Client: The target is probable glycine cleavage system H protein 3, from Sulfolobales.

Target sequence: MKISFFNFPDDLLYEPERHVWIKVEENKVVSVGMTDLGQYLAGKIFQVSVPRRVGERVNNRTILFSVESAKWIGKIRLQIEGEVVDINERVIKNPSIINEDPYGSWIIKVSVTDVDLVKRAFKNIQDCRSQFEEEANRIVSWKNSS

Starting minibinder sequence: MLKELAEKYGFSIKPIGKDGIEYELDNGIHIVYIMRDGRIEVNKEPSDKVNRQLLEIAMVAKEELNLDEDILRVEPIN

Modelled complex:
């Protein structure tokens, strides 16, 4: 789906306050990355860090990853419980690829304890459309006033 | 410490709200609100240099108030 100038694939789940997408994959694995709107709000991303290593457990208190740009410093915690199964080294080595291709630039993959809990904890695009539209309209208004 | 840092970068700073944990800054070009939830609201899109200064001011403000916000971000007013 396109909301204003921003793309939001229909087959993803979202956490709109943190500007992340979640993809439910096979074998109880989820991938997590930053949305098109999120990368736009952040501007050029200089650093992405993943504090946990492959094989380590995560829960809703764990910093899954952090993102830094000139106007954004964020530690991302999500309602996800499981084990880290992959970290995208391309993103770690070149964080700004998130700005170029946010939906191809997954950051972390987690083998989750319960896929149904993930599907309940996060929203499809229809359920968060108005929230994304409101934020997109604010940024468009800002650009028109400068 | 916070006031001195803000003035170093050319900003006046004053606390706002009933609890004094949010701030208004002004450098003659940008009017800035540092919110308790980590939002840094600005009237006009700043340069990367100014964005970094505002992030530094916000981090110091949160540290002095012993606040632990996960996300600090510069965004438009509204």
């Amino acid at each position: 789906m396109k909301i204003s100038f921003f793309n939001f694939p229909d087959d993803l789940l979202y956490e709109p306050e943190r500007h992340v997408w979640i993809k439910v994959e096979e074998n109880k694995v989820v991938s997590v990355g930053m949305t098109d709107l999120g990368q736009y709000l952040a501007g050029k991303i200089f650093q992405v860090s993943v504090p946990r290593r492959v094989g380590e457990r995560v829960n809703n208190r764990t910093i899954l990853f952090s993102v830094e740009s000139a106007k954004w410093i964020g530690k991302i915690r999500l309602q996800i419980e499981g084990e880290v199964v992959d970290i995208n080294e391309r993103v770690i080595k070149n964080p700004s690829i998130i700005n170029e291709d946010p939906y191809g630039s997954w950051i972390i993959k987690v083998s989750v304890t319960d896929v149904d809990l993930v599907k309940r904890a996060f929203k499809n695009i229809q359920d968060c459309r108005s929230q994304f539209e409101e934020e997109a309209n604010r940024i468009v208004s800002w650009k028109n006033s400068s | 410490m916070l006031k001195e840092l803000a003035e170093k970068y050319g900003f006046s700073i004053k606390p706002i709200g009933k609890d004094g944990i949010e701030y208004e800054l002004d450098n003659g070009i940008h009017i800035v609100y540092i919110m308790r939830d980590g939002r840094i609201e600005v009237n006009k899109e700043p340069s990367d240099k100014v964005n970094r200064q505002l992030l530094e001011i916000a981090m110091v403000a949160k540290e002095e108030l012993n606040l632990d916000e996960d996300i600090l971000r510069v965004e438009p007013i509204n």

Consultant: Every structure and every effect on binding here is a computed prediction, not a measurement.

Client: Binder Arg52 forms a salt bridge with target Glu68, hydrogen-bonds to the Ser69 backbone and rests against Ala70. Does R52F damage binding?

Consultant: It doesn't; predicted binding is about the same. Phe52 lies against target Phe46 and Ala70, so aromatic packing may make up for the lost polar contacts. The starting sequence remains the working design.

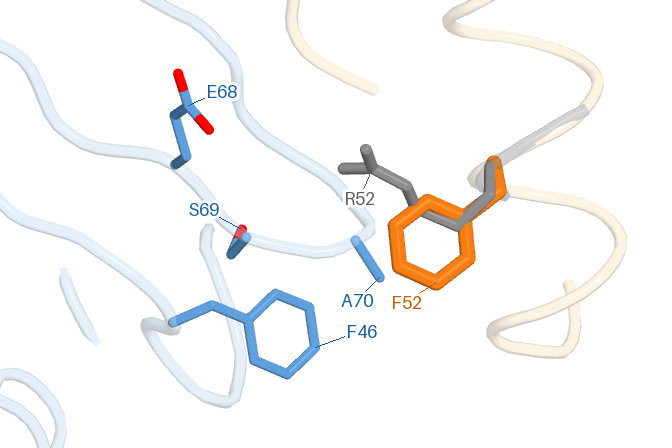
R52F, with the binder's old side chain in gray, its new one in orange, and target Phe46, Glu68, Ser69 and Ala70 in blue. Only one of the repeated predictions is pictured each time, with dashes for its possible hydrogen bonds; the discussion ignores those that don't recur across predictions.

Client: Rate R52E, at the same arginine: helps, hurts, or neutral?

Consultant: It hurts predicted binding, and no reliable pose emerges. Glutamate probably offers less packing and is repelled by target Glu68. Arg52 stays.

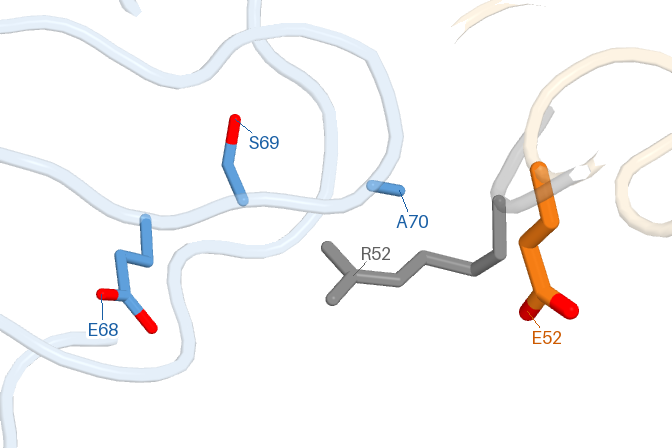
R52E beside target Glu68, Ser69 and Ala70.

Client: Asn78, at the binder's tail, touches target Arg138. Does N78D improve complementarity?

Consultant: No, modelled binding is essentially unchanged. Asp78 does form a salt bridge with Arg138, but an ion pair at a chain end may be too mobile to add much. The mutation is not kept.

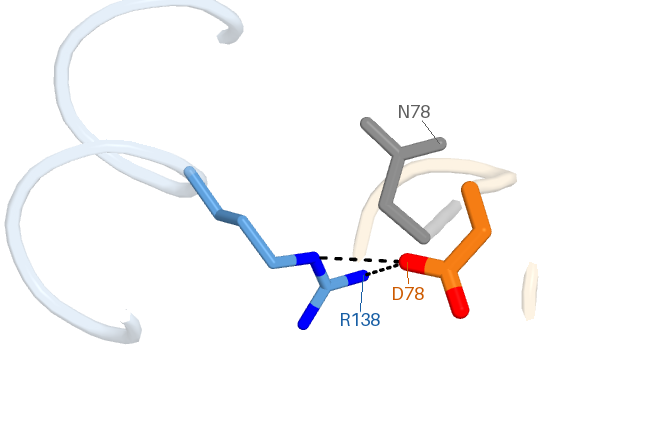
N78D beside target Arg138.

Client: Val42, on a binder strand, hydrogen-bonds through its backbone to target Trp142. How would V42M change engagement?

Consultant: It is predicted to weaken engagement, leaving the binder's placement uncertain. Valine's branched side chain suits strands, so methionine may support the local fold less well.

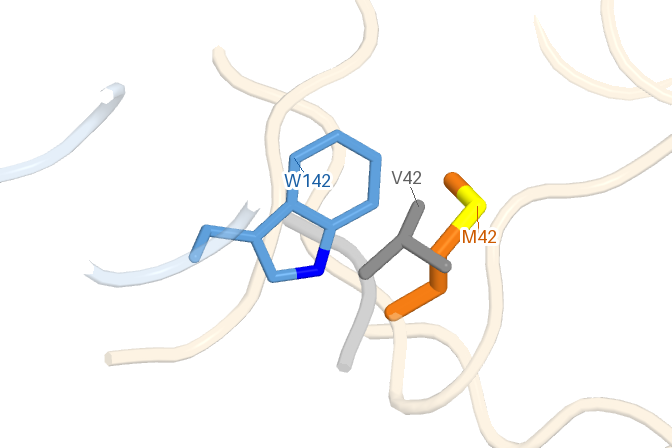
V42M beside target Trp142.

Client: Binder loop residue Asp70 forms salt bridges with target Lys75 and Arg77, and pairs backbones with Lys75. Would the D70R variant lose grip?

Consultant: Yes, its predicted grip loosens sharply, with no dependable pose. Arginine puts positive charge beside basic target residues, likely turning attraction into repulsion.

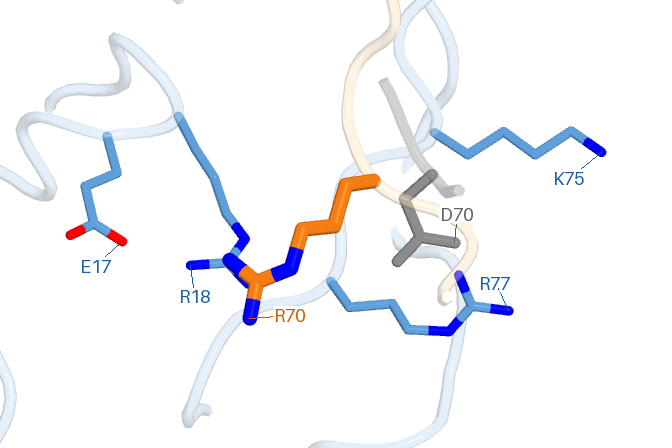
D70R among target Glu17, Arg18, Lys75 and Arg77.

Client: Binder Leu72 pairs its strand backbone with target Ile73. Assess whether L72I damages binding.

Consultant: It doesn't; predicted binding improves, and this becomes the working design. The backbone bond persists, while binder Asp70 gains a salt bridge to target Arg18 and binder Ile71 meets target Ile76. Some contacts lapse, including binder Pro46 with target Trp142. Isoleucine branches at its beta carbon, which may steady the pairing strand.

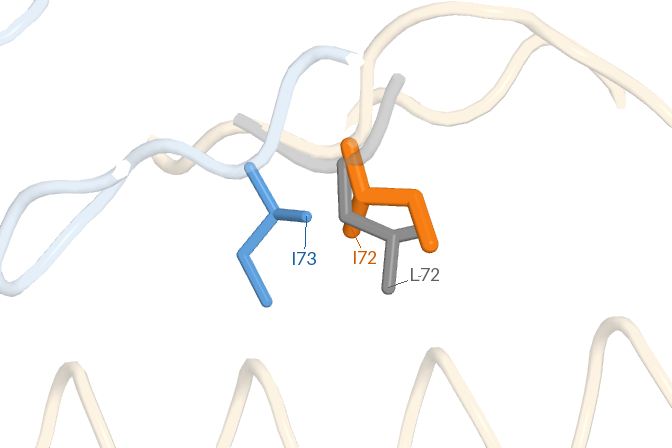
L72I beside target Ile73.

Client: Binder Asp70 now bridges target Arg18 and Arg77 and bonds to the backbones of Lys75 and Arg77. Does D70L help, hurt, or make no difference?

Consultant: It hurts badly in the prediction, which finds no convincing arrangement. Leucine is roughly aspartate's shape but has no charge, suggesting that this basic patch needs an acidic partner.

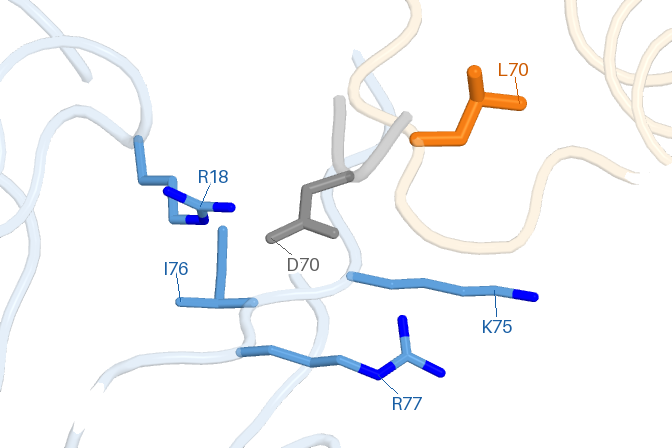
D70L among target Arg18, Lys75, Ile76 and Arg77.

Client: Asn51, on a binder helix, leans against target Lys71. Does N51H improve the fit?

Consultant: No, computed binding is much worse. There is no trustworthy pose to inspect, but the histidine ring may be too bulky for this spot.

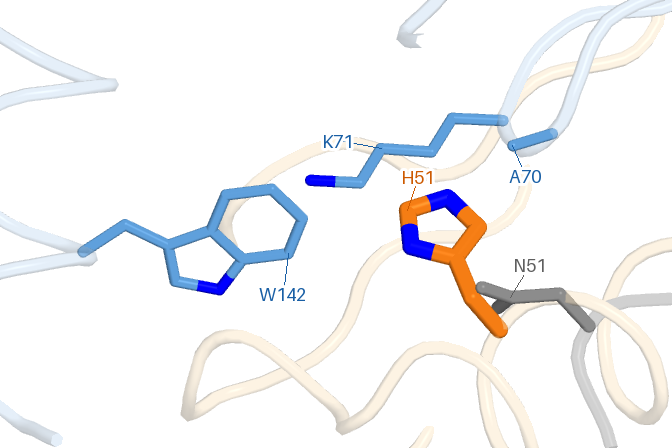
N51H near target Ala70, Lys71 and Trp142.

Client: Lys44, in a binder loop, only grazes target Trp142. What would K44H do to engagement?

Consultant: It weakens predicted engagement. His44 brushes target Trp142 and Ser145. Binder Val42 and Pro46 pick up contacts with Trp142, while binder Asp70 loses its bridge to target Arg18. That loss may matter, but the local contacts don't explain the result.

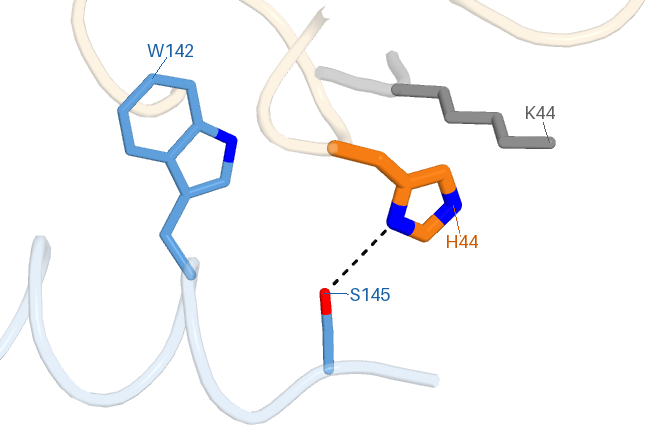
K44H near target Trp142 and Ser145.

Client: Binder helix residue Leu55 sits against target Lys71 and Ile73. If the L55A variant were made, would it lose grip?

Consultant: Yes, its grip is expected to loosen greatly, and no clear binding mode remains. Alanine is probably too short to cover the nonpolar surface around target Ile73.

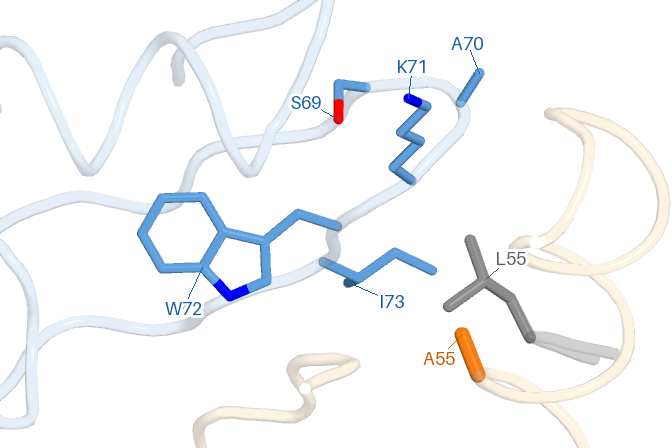
L55A facing target Ser69, Ala70, Lys71, Trp72 and Ile73.

Client: Binder Ile72 holds the backbone pairing with target Ile73. Does I72M damage binding?

Consultant: It does; modelled binding suffers. Met72 keeps the pairing, but the contacts with target Arg18 and Ile76 that came with isoleucine disappear. Neither methionine nor leucine is beta-branched, which supports the idea that strand shape matters here. Ile72 stays.

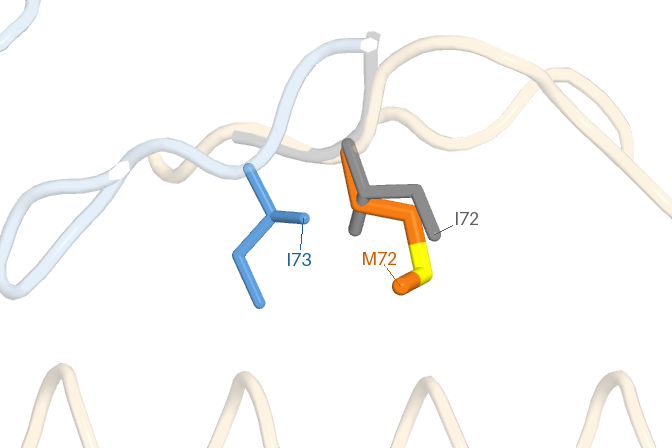
I72M beside target Ile73.

Client: In the working design, binder Arg52 rests on target Ala70. How do you rate R52Q?

Consultant: It hurts predicted binding severely. Gln52 hydrogen-bonds to the backbones of target Ser69 and Ala70, but binder Asp48 leaves Ala70, and binder Asp70 and Ile71 lose contacts with target Arg18. Since phenylalanine is tolerated and glutamate is not, a large side chain with a broad, flat end may matter more than hydrogen bonding.

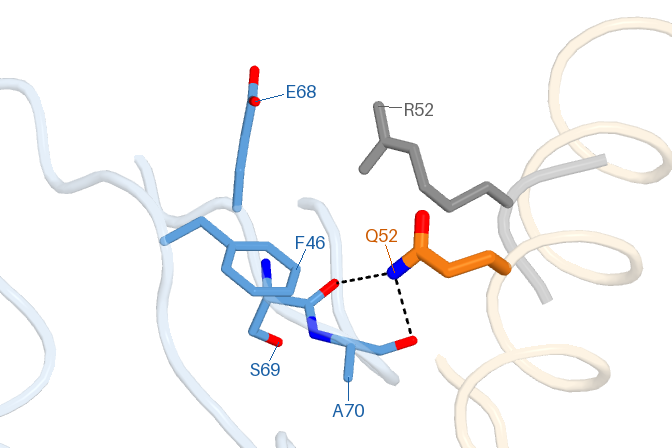
R52Q near target Phe46, Glu68, Ser69 and Ala70.

Client: Binder strand residue Glu75 forms a salt bridge with target Arg138 but lies near the like-charged Glu135. Does E75Y improve complementarity?

Consultant: No, computed binding worsens. Tyr75 settles against target Leu41, Arg138 and Ile139. The salt bridge is apparently worth more than this packing and the relief from repulsion.

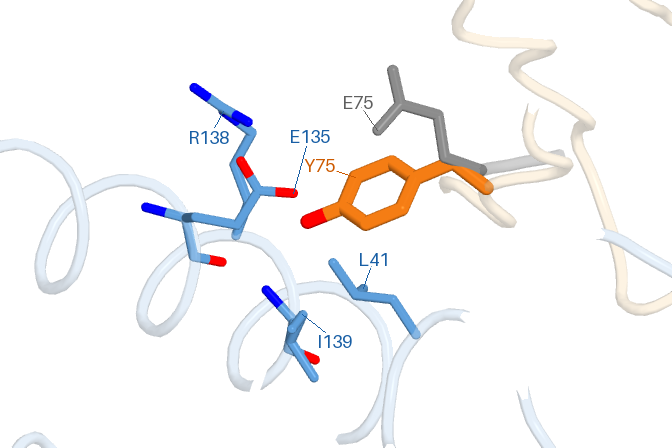
E75Y among target Leu41, Glu135, Arg138 and Ile139.

Client: Back to binder Asn51, against target Lys71. How would N51Y change engagement?

Consultant: It greatly weakens predicted engagement, and the binder finds no settled position. As with histidine, the ring likely demands too much room.

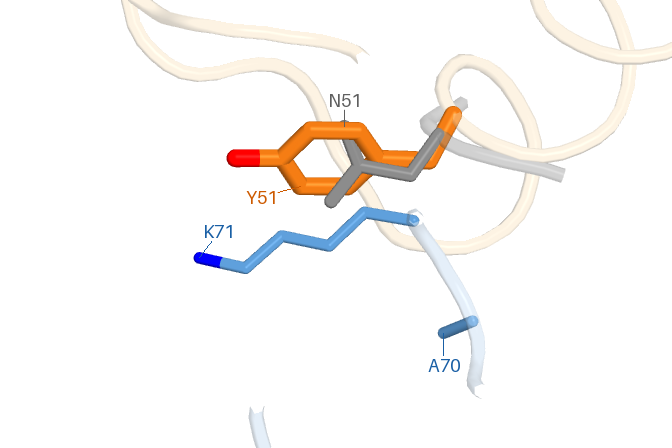
N51Y beside target Ala70 and Lys71.

Client: Binder loop residue Glu69 has no consistent contact with the target. Would the E69V variant lose grip?

Consultant: No, its predicted grip tightens greatly, and E69V joins L72I in the working design. Val69 only skims target Arg77, and binder Leu55 gains contact with target Trp72. These contacts hardly explain so large a gain; valine may restrict the loop leading into the pairing strand.

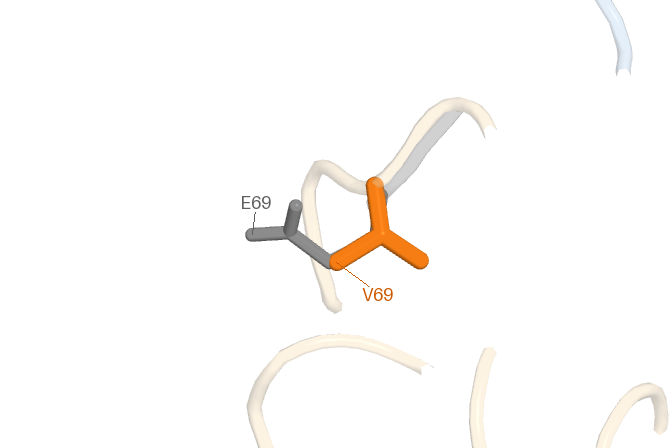
E69V in the binder, with no target residue close enough to be drawn.

Client: Binder Leu55 now touches target Lys71, Trp72 and Ile73. Assess whether L55K damages binding.

Consultant: It does; predicted binding suffers heavily. Lys55 forms a salt bridge with target Glu68, bonds to the Ser69 backbone and touches Ala70, Trp72 and Ile73. Those contacts probably cannot repay the cost of partly burying a charge. Together with L55A, this suggests a need for hydrophobic bulk.

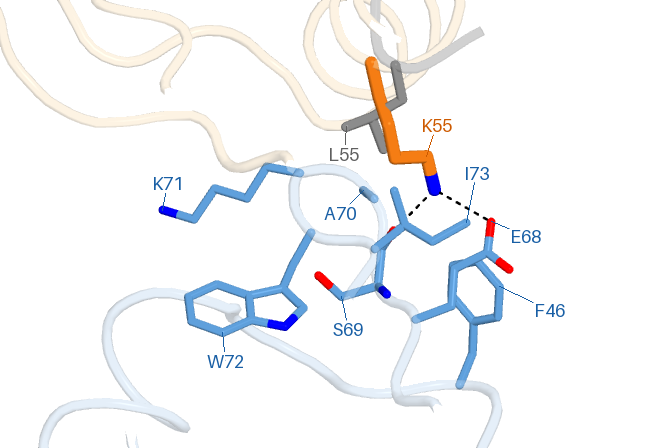
L55K among target Glu68, Ser69, Ala70, Lys71, Trp72 and Ile73.

Client: Binder Asn51 still contacts target Lys71. Rate N51E: helps, hurts, or neutral?

Consultant: It hurts, by a wide predicted margin. Glu51 touches Lys71 without forming a salt bridge, and binder Asp48 loses contact with target Ala70. Histidine, tyrosine and glutamate are all larger than asparagine, so limited space is a plausible common cause.

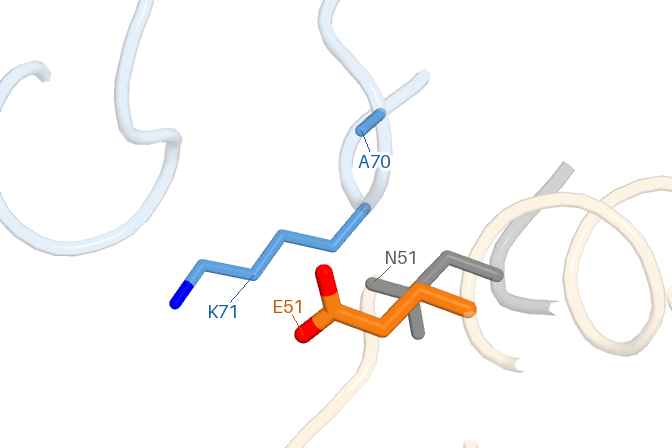
N51E beside target Ala70 and Lys71.

Client: Pro76, on the binder's pairing strand, lies against target Trp142. Does P76V improve complementarity?

Consultant: Yes, in that predicted binding improves, and the mutation is kept. Val76 makes only glancing contact with Trp142, while binder Asp70 gains packing against target Arg77. The contacts give no clear explanation, though valine suits a strand better than proline does.

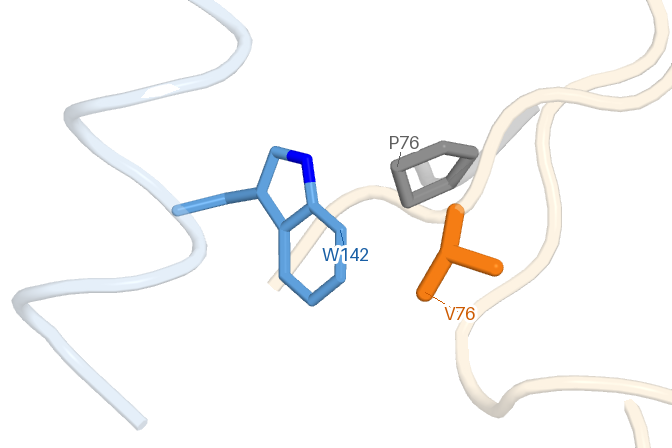
P76V beside target Trp142.

Client: Which design comes out best overall?

Consultant: E69V+L72I+P76V, which is predicted to bind far better than the start and has a confidently modelled interface.

Final sequence: MLKELAEKYGFSIKPIGKDGIEYELDNGIHIVYIMRDGRIEVNKEPSDKVNRQLLEIAMVAKEELNLDVDIIRVEVIN

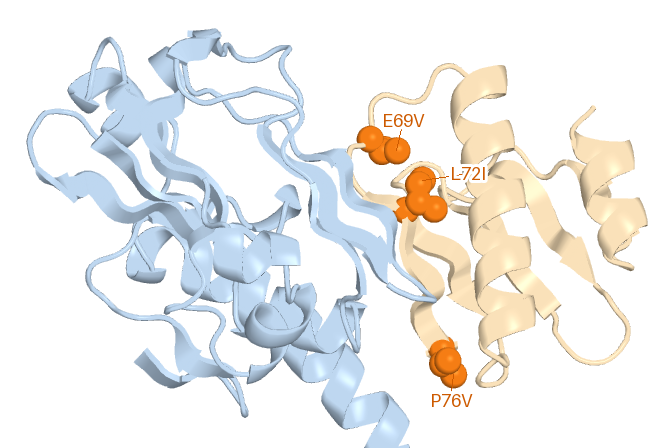
The final complex, with the target in pale blue, the binder in pale orange and the E69V+L72I+P76V side chains as orange spheres.

Client: What does this target want from a binder?

Consultant: The predictions favor an extended segment whose backbone, at binder positions 70, 72 and 74, pairs with target Lys75, Ile73 and Lys71. They favor beta-branched residues in and beside it, namely Val69, Ile72 and Val76, probably for backbone shape more than direct contact. Charges should match too: binder Asp70 with target Arg18 and Arg77, and binder Glu75 with target Arg138. Binder Arg73 also pairs with target Glu135, though no variant tests it.

On the binder's helix, they favor hydrophobic Leu55 over target Trp72 and Ile73, compact Asn51 against target Lys71, and a large residue at 52, either arginine or, judging from the starting design, phenylalanine.

They disfavor removing the binder's acids at 70 or 75, shrinking or charging 55, enlarging 51, and placing glutamate or glutamine at 52, methionine at 42 or 72, or histidine at 44. A new salt bridge or extra packing alone is no assurance of better predicted binding.